Editing a minibinder against a dinitrogenase cofactor biosynthesis domain

The starting design is a 71-residue, three-helix minibinder that sits mainly through its second and third helices on the target, a dinitrogenase iron-molybdenum cofactor biosynthesis domain-containing protein from the DPANN group. All structures and binding outcomes here are computed from modelled interfaces, not measured.

Target sequence: MRIAMPVFENKKKNSEIAQHFGHVQFLAVYDSEKDKLEMIDVKNVQGCAPVESLEGHGVDAIYCFGMGMRAIDLCKTMGIKLKTGQFKTIKGVIENLDKLKDLEESCGH

Starting design: SGEEEEEERAFKARMIASLKRLRDKILALKGKDEEKYERLKARLPSMILKILILFPSAVDELQEIYKRVFQ

Modelled complex:
């Protein structure tokens, strides 16, 4: 499973999860089968190569504290699972994958 | 400030244009190279997610791109 986490800084596992979407600098992707963390600089990507690197394995889930209703709907339509929890760092998320909660309905509950 | 907004709009436009080129490539492969069609089609959601995280305001356009491929 590959889980994405939006972050503003690249401190590897110590990076804090962004409180809000928009203008984030990095997308962290953790591959739980390989136990590998990839830090993707989303603002400095001018060519195709970094996007293709992300594309090679896909993203199965995103962990966040919230996102806009339309963005949630698009993720659900694309089959990307929405995860949330109380963990504020990449390390916290990675070490507690079995304790993450599903963000099934954003505005309703 | 004004220069940063213009650069950000240009970057957003380039990312969306790149995604539309991928969309067109995927659609052109349908019925011609089914293995490559399915492989590129499977990559599209993750690319859309990347752009969505960076530019939430593009959500409607991203949804349209997704629907054109996964309809």
């Amino acid at each position: 499973m590959r889980i994405a986490m939006p972050v503003f800084e690249n401190k590897k596992k110590n990076s804090e999860i962004a409180q809000h979407f928009g203008h984030v600098q990095f997308l962290a992707v953790y591959d739980s089968e390989k136990d590998k963390l990839e830090m993707i600089d989303v603002k400095n990507v001018q060519g195709c190569a970094p996007v293709e690197s992300l594309e090679g394995h896909g993203v199965d889930a995103i962990y966040c504290f919230g996102m806009g209703m339309r963005a949630i709907d698009l993720c659900k339509t694309m089959g990307i699972k929405l995860k949330t929890g109380q963990f504020k760092t990449i390390k916290g998320v990675i070490e507690n994958l079995d304790k993450l909660k599903d963000l099934e309905e954003s505005c309703g509950h | 400030s004004g220069e940063e907004e213009e650069e950000e709009r240009a970057f957003k436009a380039r990312m969306i244009a790149s995604l539309k080129r991928l969309r067109d490539k995927i659609l052109a492969l349908k019925g011609k190279d089914e293995e490559k069609y399915e492989r590129l089609k499977a990559r599209l959601p993750s690319m859309i997610l990347k752009i969505l995280i960076l530019f939430p305001s593009a959500v409607d356009e991203l949804q349209e791109i997704y629907k054109r491929v996964f309809q």

Helix 2 lays I48, L49, L52 and I53 against a nonpolar surface that includes target F21, I62, A71, M78 and I80. Helix 3 follows target R70, L74 and T77, while helix 1 reaches target H23 and V45. Residues belong to the binder unless marked as the target's. Each variant is made from, and compared with, the template, meaning the best design so far.

What does A42->N do in helix 2?

Prediction: The rank is about the same, and the starting design remains the template. Neither alanine nor asparagine keeps a contact with the target, which probably explains the indifference.

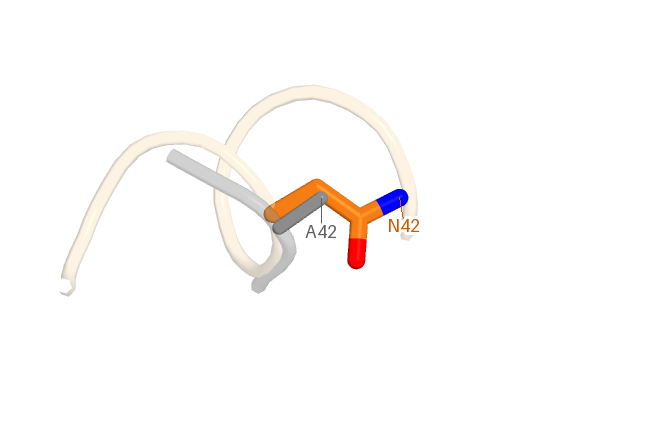
A42->N, with no target residue near enough to draw; close-ups show old side chains in gray, new ones in orange and target residues in blue. Only one of the repeated predictions is pictured each time, with dashes for its possible hydrogen bonds; the text counts only contacts that most of the models share.

How does L54->K fare at the end of helix 2?

Prediction: Predicted affinity is essentially unchanged, so leucine stays. Lysine rests against target V42 and K43 as leucine does, presumably using its carbon chain. It brings a like charge near target K43, and E8 loses its hydrogen bond to target H23, without evident net cost.

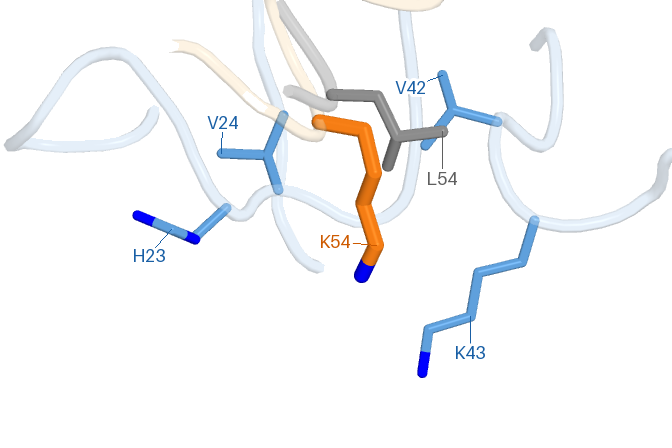
L54->K beside target H23, V24, V42 and K43.

What about R43->H + I53->T + Q63->D?

Prediction: This variant ranks about level with the template and is not kept. H43 trades a salt bridge with target E55 for contact with target V51 and a hydrogen bond to the backbone of target G56. The smaller T53 loses target L27 and I62, but its backbone and that of L54 now bond to target H23. D63 still meets target L74. Gains and losses may cancel.

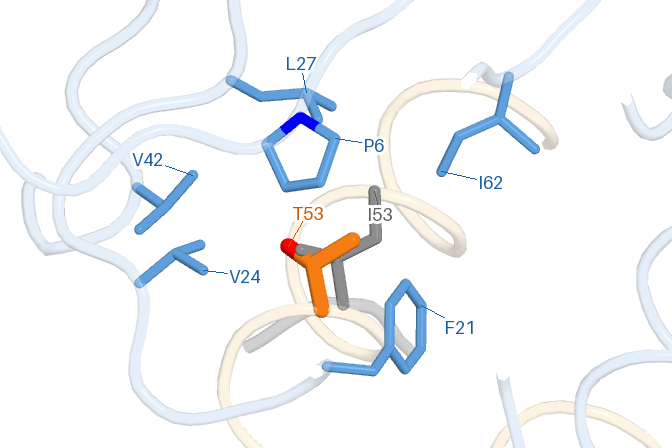
I53->T among target F21, V24, L27 and I62.

Does D60->Q in helix 3 change anything?

Prediction: It is expected neither to help nor to hurt, and aspartate stays. The salt bridge to target R70 gives way to a glancing contact, suggesting that this charge pair adds little.

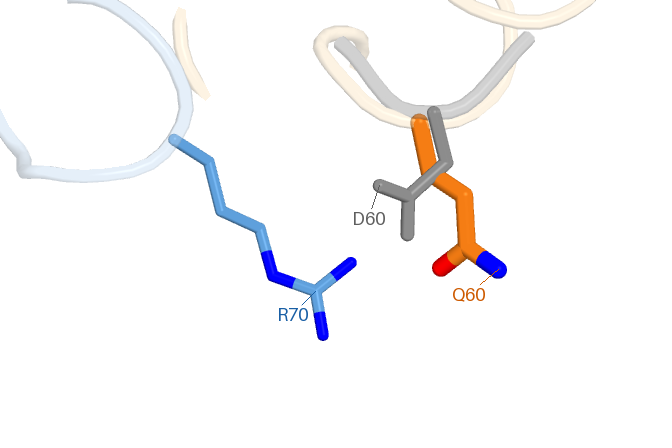
D60->Q next to target R70.

What follows from L52->Q in helix 2?

Prediction: The variant ranks far lower and is dropped. Leucine lies against target A71, whereas the glutamine variant cannot be placed reliably on the target. A polar amide probably suits this nonpolar spot poorly.

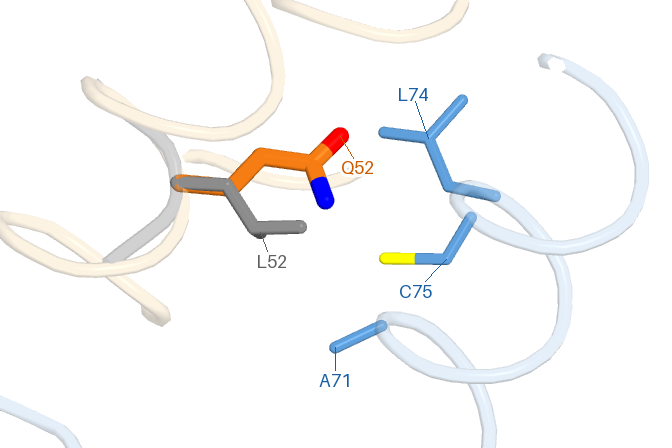
L52->Q laid onto the template's pose, near target A71, L74 and C75.

How does I53->L compare?

Prediction: It ranks about the same, leaving the template as it is. Leucine keeps target F21 and L27, loses target I62, and moves its backbone hydrogen bond from target G22 to target H23. Isoleucine's exact shape seems unnecessary here.

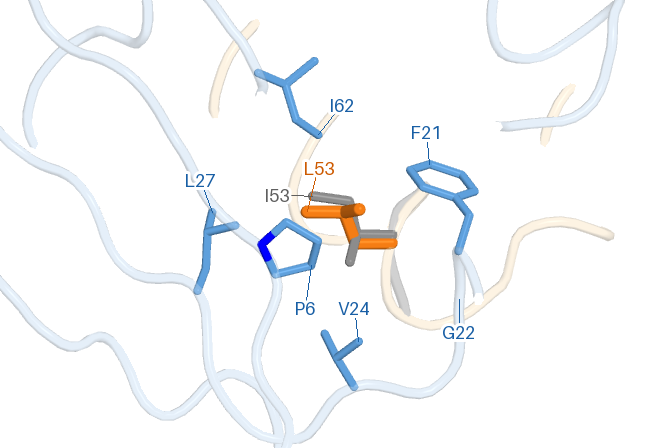
I53->L with target F21, G22, L27 and I62.

What happens with L52->Y + L54->E + L62->W?

Prediction: Predicted affinity is far lower, and the edits are discarded. In the template, L52 meets target A71, L54 meets target V42 and K43, and L62 grazes target L74. The variant has no dependable modelled placement. Two large rings may crowd the interface, but no edit can be blamed individually.

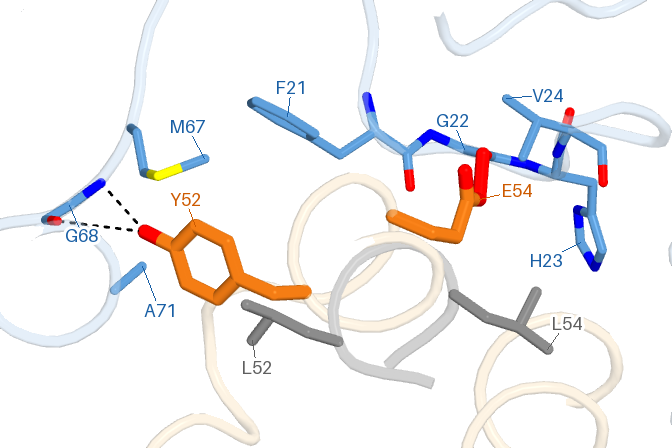
L54->E and L52->Y with target F21, H23, V24 and A71.

Where does S18->P + I48->A + V59->G land?

Prediction: It ranks far below the template and is set aside. Shortening I48 and V59 leaves only faint contact with target M78 and with target R70 and L74, respectively. Position 18 has no lasting contact before or after. Lost packing is a plausible cause, and proline and glycine may also destabilize their helices.

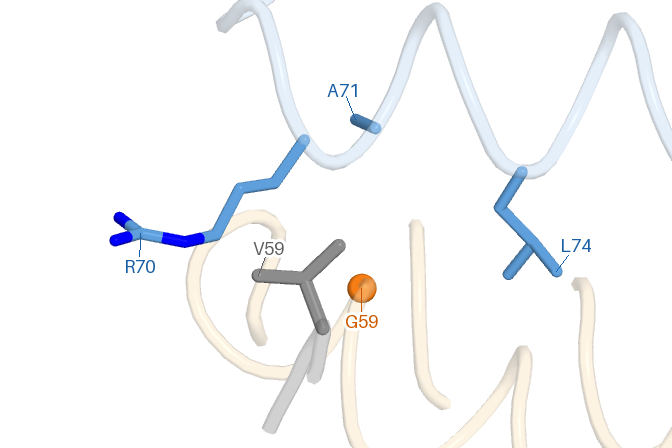
V59->G facing target R70, A71 and L74.

What is the effect of K50->R in helix 2?

Prediction: Expected binding stays much the same, so the edit is not adopted. Lysine leans on target V42 and L54, while arginine only brushes target L27, I40 and V42. The contacts do not explain why the looser fit costs so little.

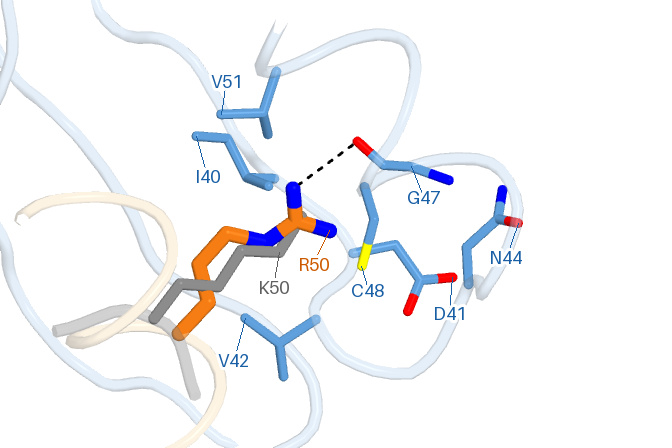
K50->R near target I40, V42 and V51.

How does P45->L + L52->Y + Y66->Q turn out?

Prediction: The combination is expected to hurt greatly and is rejected. L45 adds target I80 and Y52 adds target F21, but Q66 lacks tyrosine's hydrogen bond to the backbone of target T77. The binder also shifts, perhaps to accommodate the bulkier residues, so added contacts need not mean a better fit.

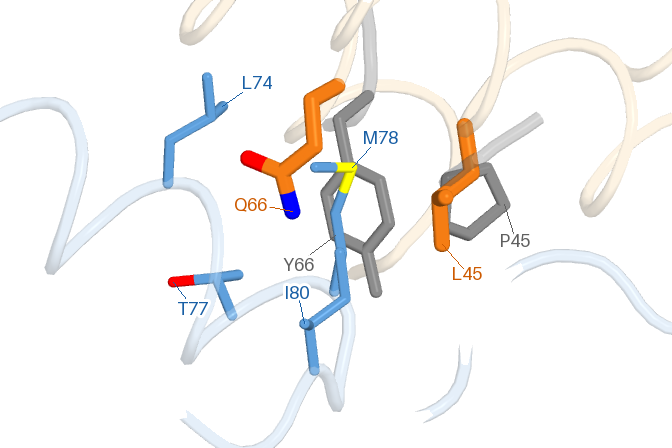
Y66->Q and P45->L around target L74, T77, M78 and I80.

What comes of F11->R + K50->I + Q63->M?

Prediction: This variant is predicted to bind better and becomes the template. In helix 1, R11 exchanges phenylalanine's contact with target V45 for hydrogen bonds to the backbone of target V42 and K43. I50 puts a nonpolar side chain among target L27, V42 and V51, replacing a charged one. M63 extends beyond target L74 to target D73 and T77, and L52 and L62 also settle against target L74. Closer nonpolar packing and the new bonds may both contribute, but the edits cannot be credited separately.

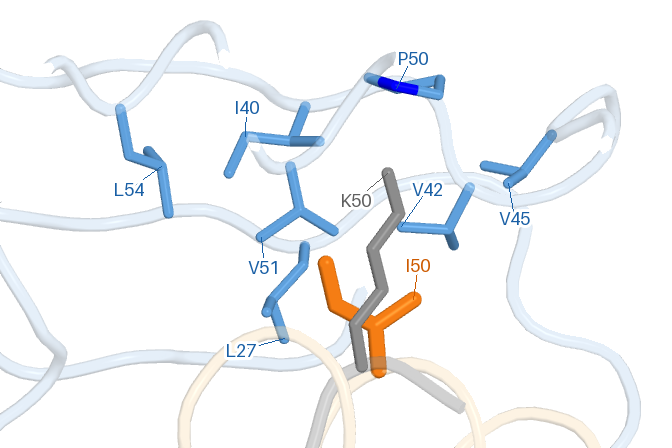
K50->I amid target L27, V42, V45, P50 and V51.

How does the template respond to R43->H + D60->V + Y66->M?

Prediction: Predicted affinity falls sharply, and none of these edits is kept. H43 engages target E55 more closely than arginine now does, but V60 gives up the salt bridge to target R70, and M66 loses the hydrogen bond to target T77. Earlier variants tolerate H43 and loss of that bridge, so suspicion falls on M66 or on valine itself, a weak helix former.

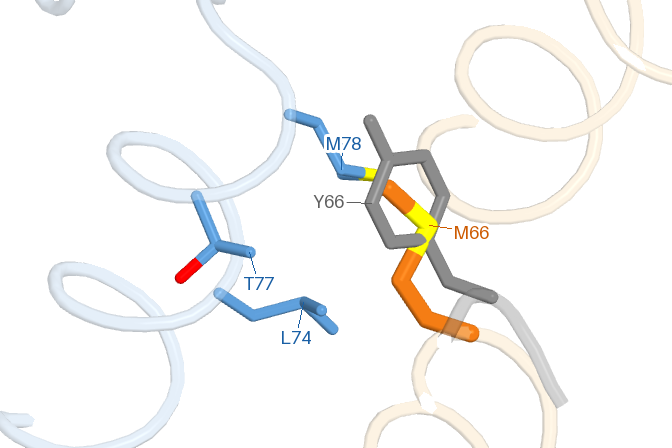
Y66->M alongside target L74, T77 and M78.

What does V59->Q do in helix 3?

Prediction: It ranks lower, so valine stays. Glutamine keeps target R70 but loses target L74, which suggests that a compact nonpolar group fits better beside that leucine.

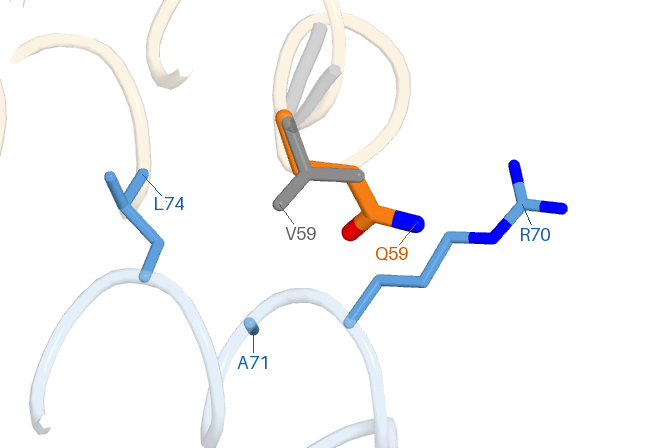
V59->Q opposite target R70, A71 and L74.

And R11->K + I48->R + Y66->F?

Prediction: The variant is predicted to bind far worse and is dropped. K11 preserves the bonds to the backbone of target V42 and K43. R48 keeps target M78 but loses target L74, while F66, lacking tyrosine's hydroxyl, no longer holds target T77 or M78. Both the missing hydroxyl and a charge on a nonpolar patch could be responsible.

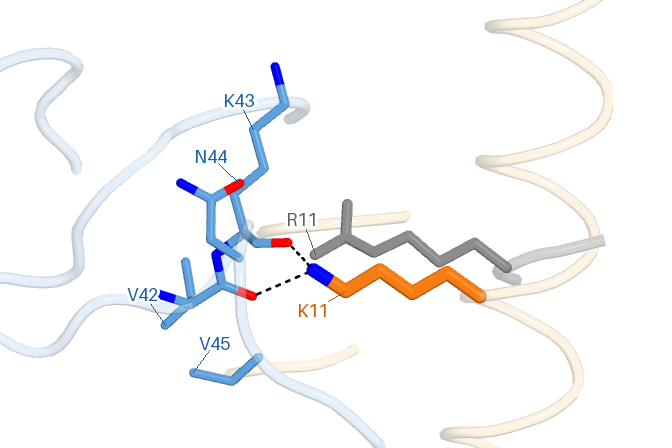
R11->K by target V42, K43, N44 and V45.

What happens when helix 2 carries L49->E?

Prediction: The rank is far lower, and leucine is retained. Glutamate still lies against target V59 and I80 and also reaches target I62. The likely cost is burying a negative charge among side chains that cannot compensate for it. S46 also loses its hydrogen bond to the backbone of target V59.

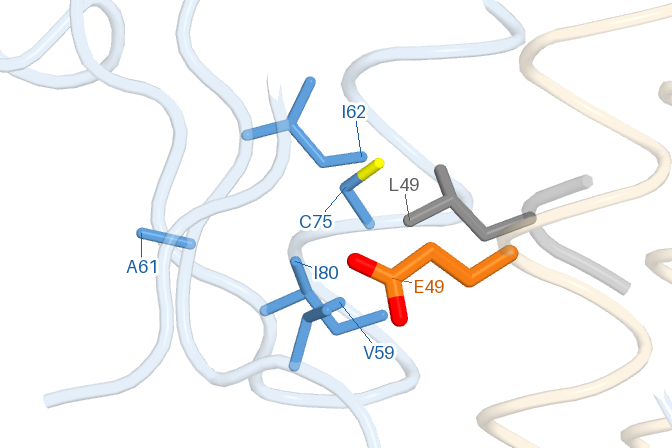
L49->E among target V59, I62, C75 and I80.

How does S18->Q + L54->H + L62->I compare?

Prediction: Its predicted affinity is much lower, so the template stands. Q18 moves from target C48 to a hydrogen bond with target G47, H54 adds one to target V42, and I62 keeps target L74. Meanwhile R11 stops resting on target K43, and S46 loses its bond to target V59. These mixed changes do not readily explain so large a drop.

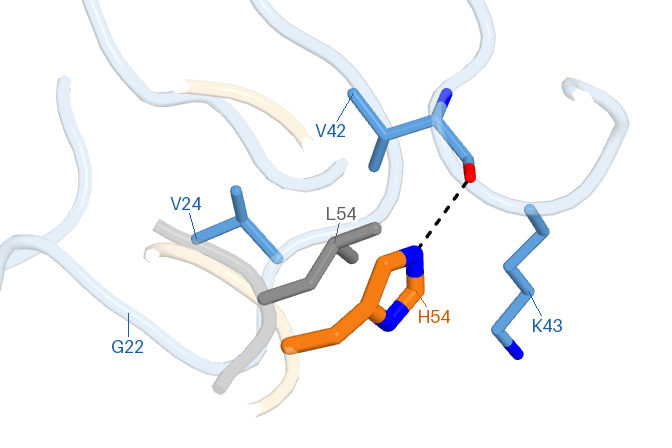
L54->H near target G22, V24, V42 and K43.

What about M15->H + D60->W + M63->Y?

Prediction: These edits are expected to hurt severely and are left out. They replace M15 on target V45, the salt bridge to target R70, and M63 along target D73, L74 and T77. No trustworthy arrangement emerges for the variant, so a poor fit of rigid rings in place of flexible methionines is only a guess.

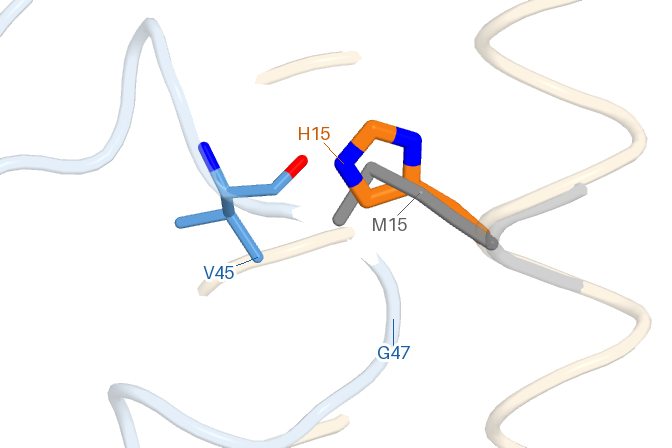
M15->H laid onto the template's pose, beside target V45 and G47.

Where does R11->Y + L52->F + L62->F rank?

Prediction: It ranks lower and is not carried forward. Y11 bonds to the backbone of target K43 but no longer to target V42. F52 adds target F21 to leucine's contacts, and F62 stays on target L74. The lost bond or the extra bulk may outweigh the added packing.

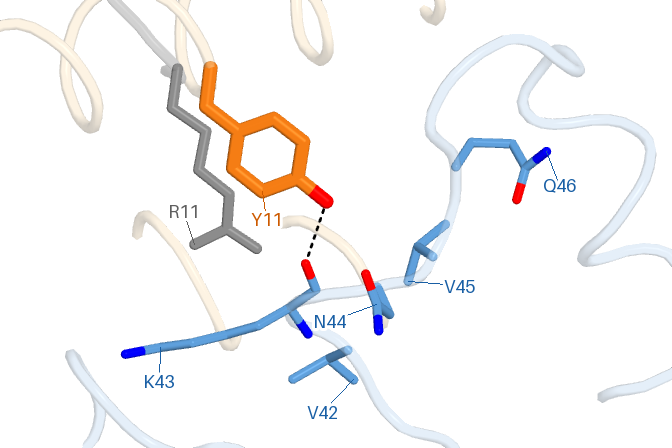
R11->Y with target V42, K43, N44 and V45.

What is the effect of I53->N?

Prediction: The variant ranks higher and becomes the template. Asparagine leaves target L27 and I62 to lie along the target loop from F21 to V24, where its side chain hydrogen bonds to the backbone of target H23 and V24. Threonine and leucine also make a backbone-to-backbone bond with target H23, in variants showing no gain, so the amide's own bonds are the likely advantage. Elsewhere, L52 gains target F21, and R11 swaps its bond to target V42 for one to target V45.

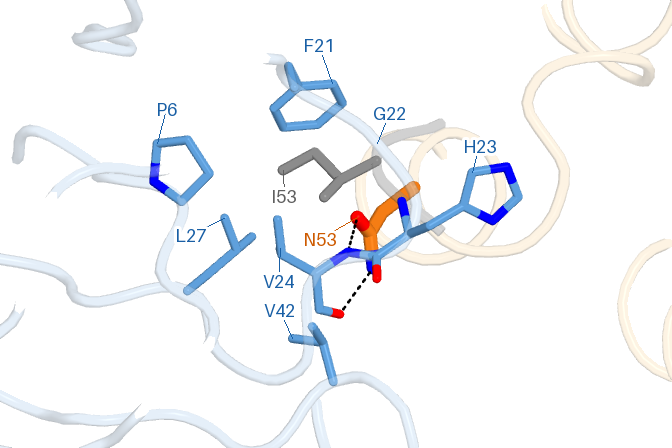
I53->N beside target F21, G22, H23 and V24.

The best design overall carries F11->R + K50->I + I53->N + Q63->M. It ranks far higher than the start, and its interface is modelled with confidence.

Final design: SGEEEEEERARKARMIASLKRLRDKILALKGKDEEKYERLKARLPSMILIILNLFPSAVDELMEIYKRVFQ

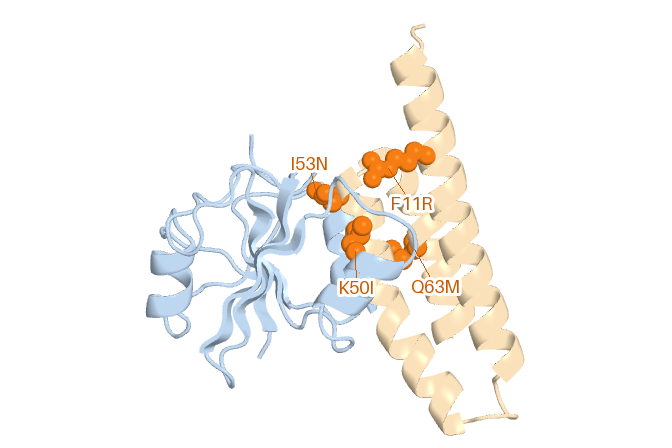
The whole final complex, with the target pale blue, the binder pale orange and side chains that differ from the start as orange spheres.

For this target, the predictions favor a nonpolar core of moderate-sized side chains: L49 against target I62, M78 and I80, L52 against target F21, A71 and L74, and V59 against target R70 and L74. Beside that core, they favor asparagine at 53, whose amide can bond to the target's loop backbone. Single edits support each of these choices.

Evidence from combined edits also favors arginine at 11 for backbone hydrogen bonds, nonpolar isoleucine at 50 and methionine at 63, and keeping I48 and Y66 near target M78. Positions 42, 54 and 60 each tolerate the one substitution tried alone. The predictions argue against a charge at 49 or a polar amide at 52 or 59, and, less certainly, against shrinking the core, putting proline or glycine within helices, or placing aromatic rings at 52 and 62.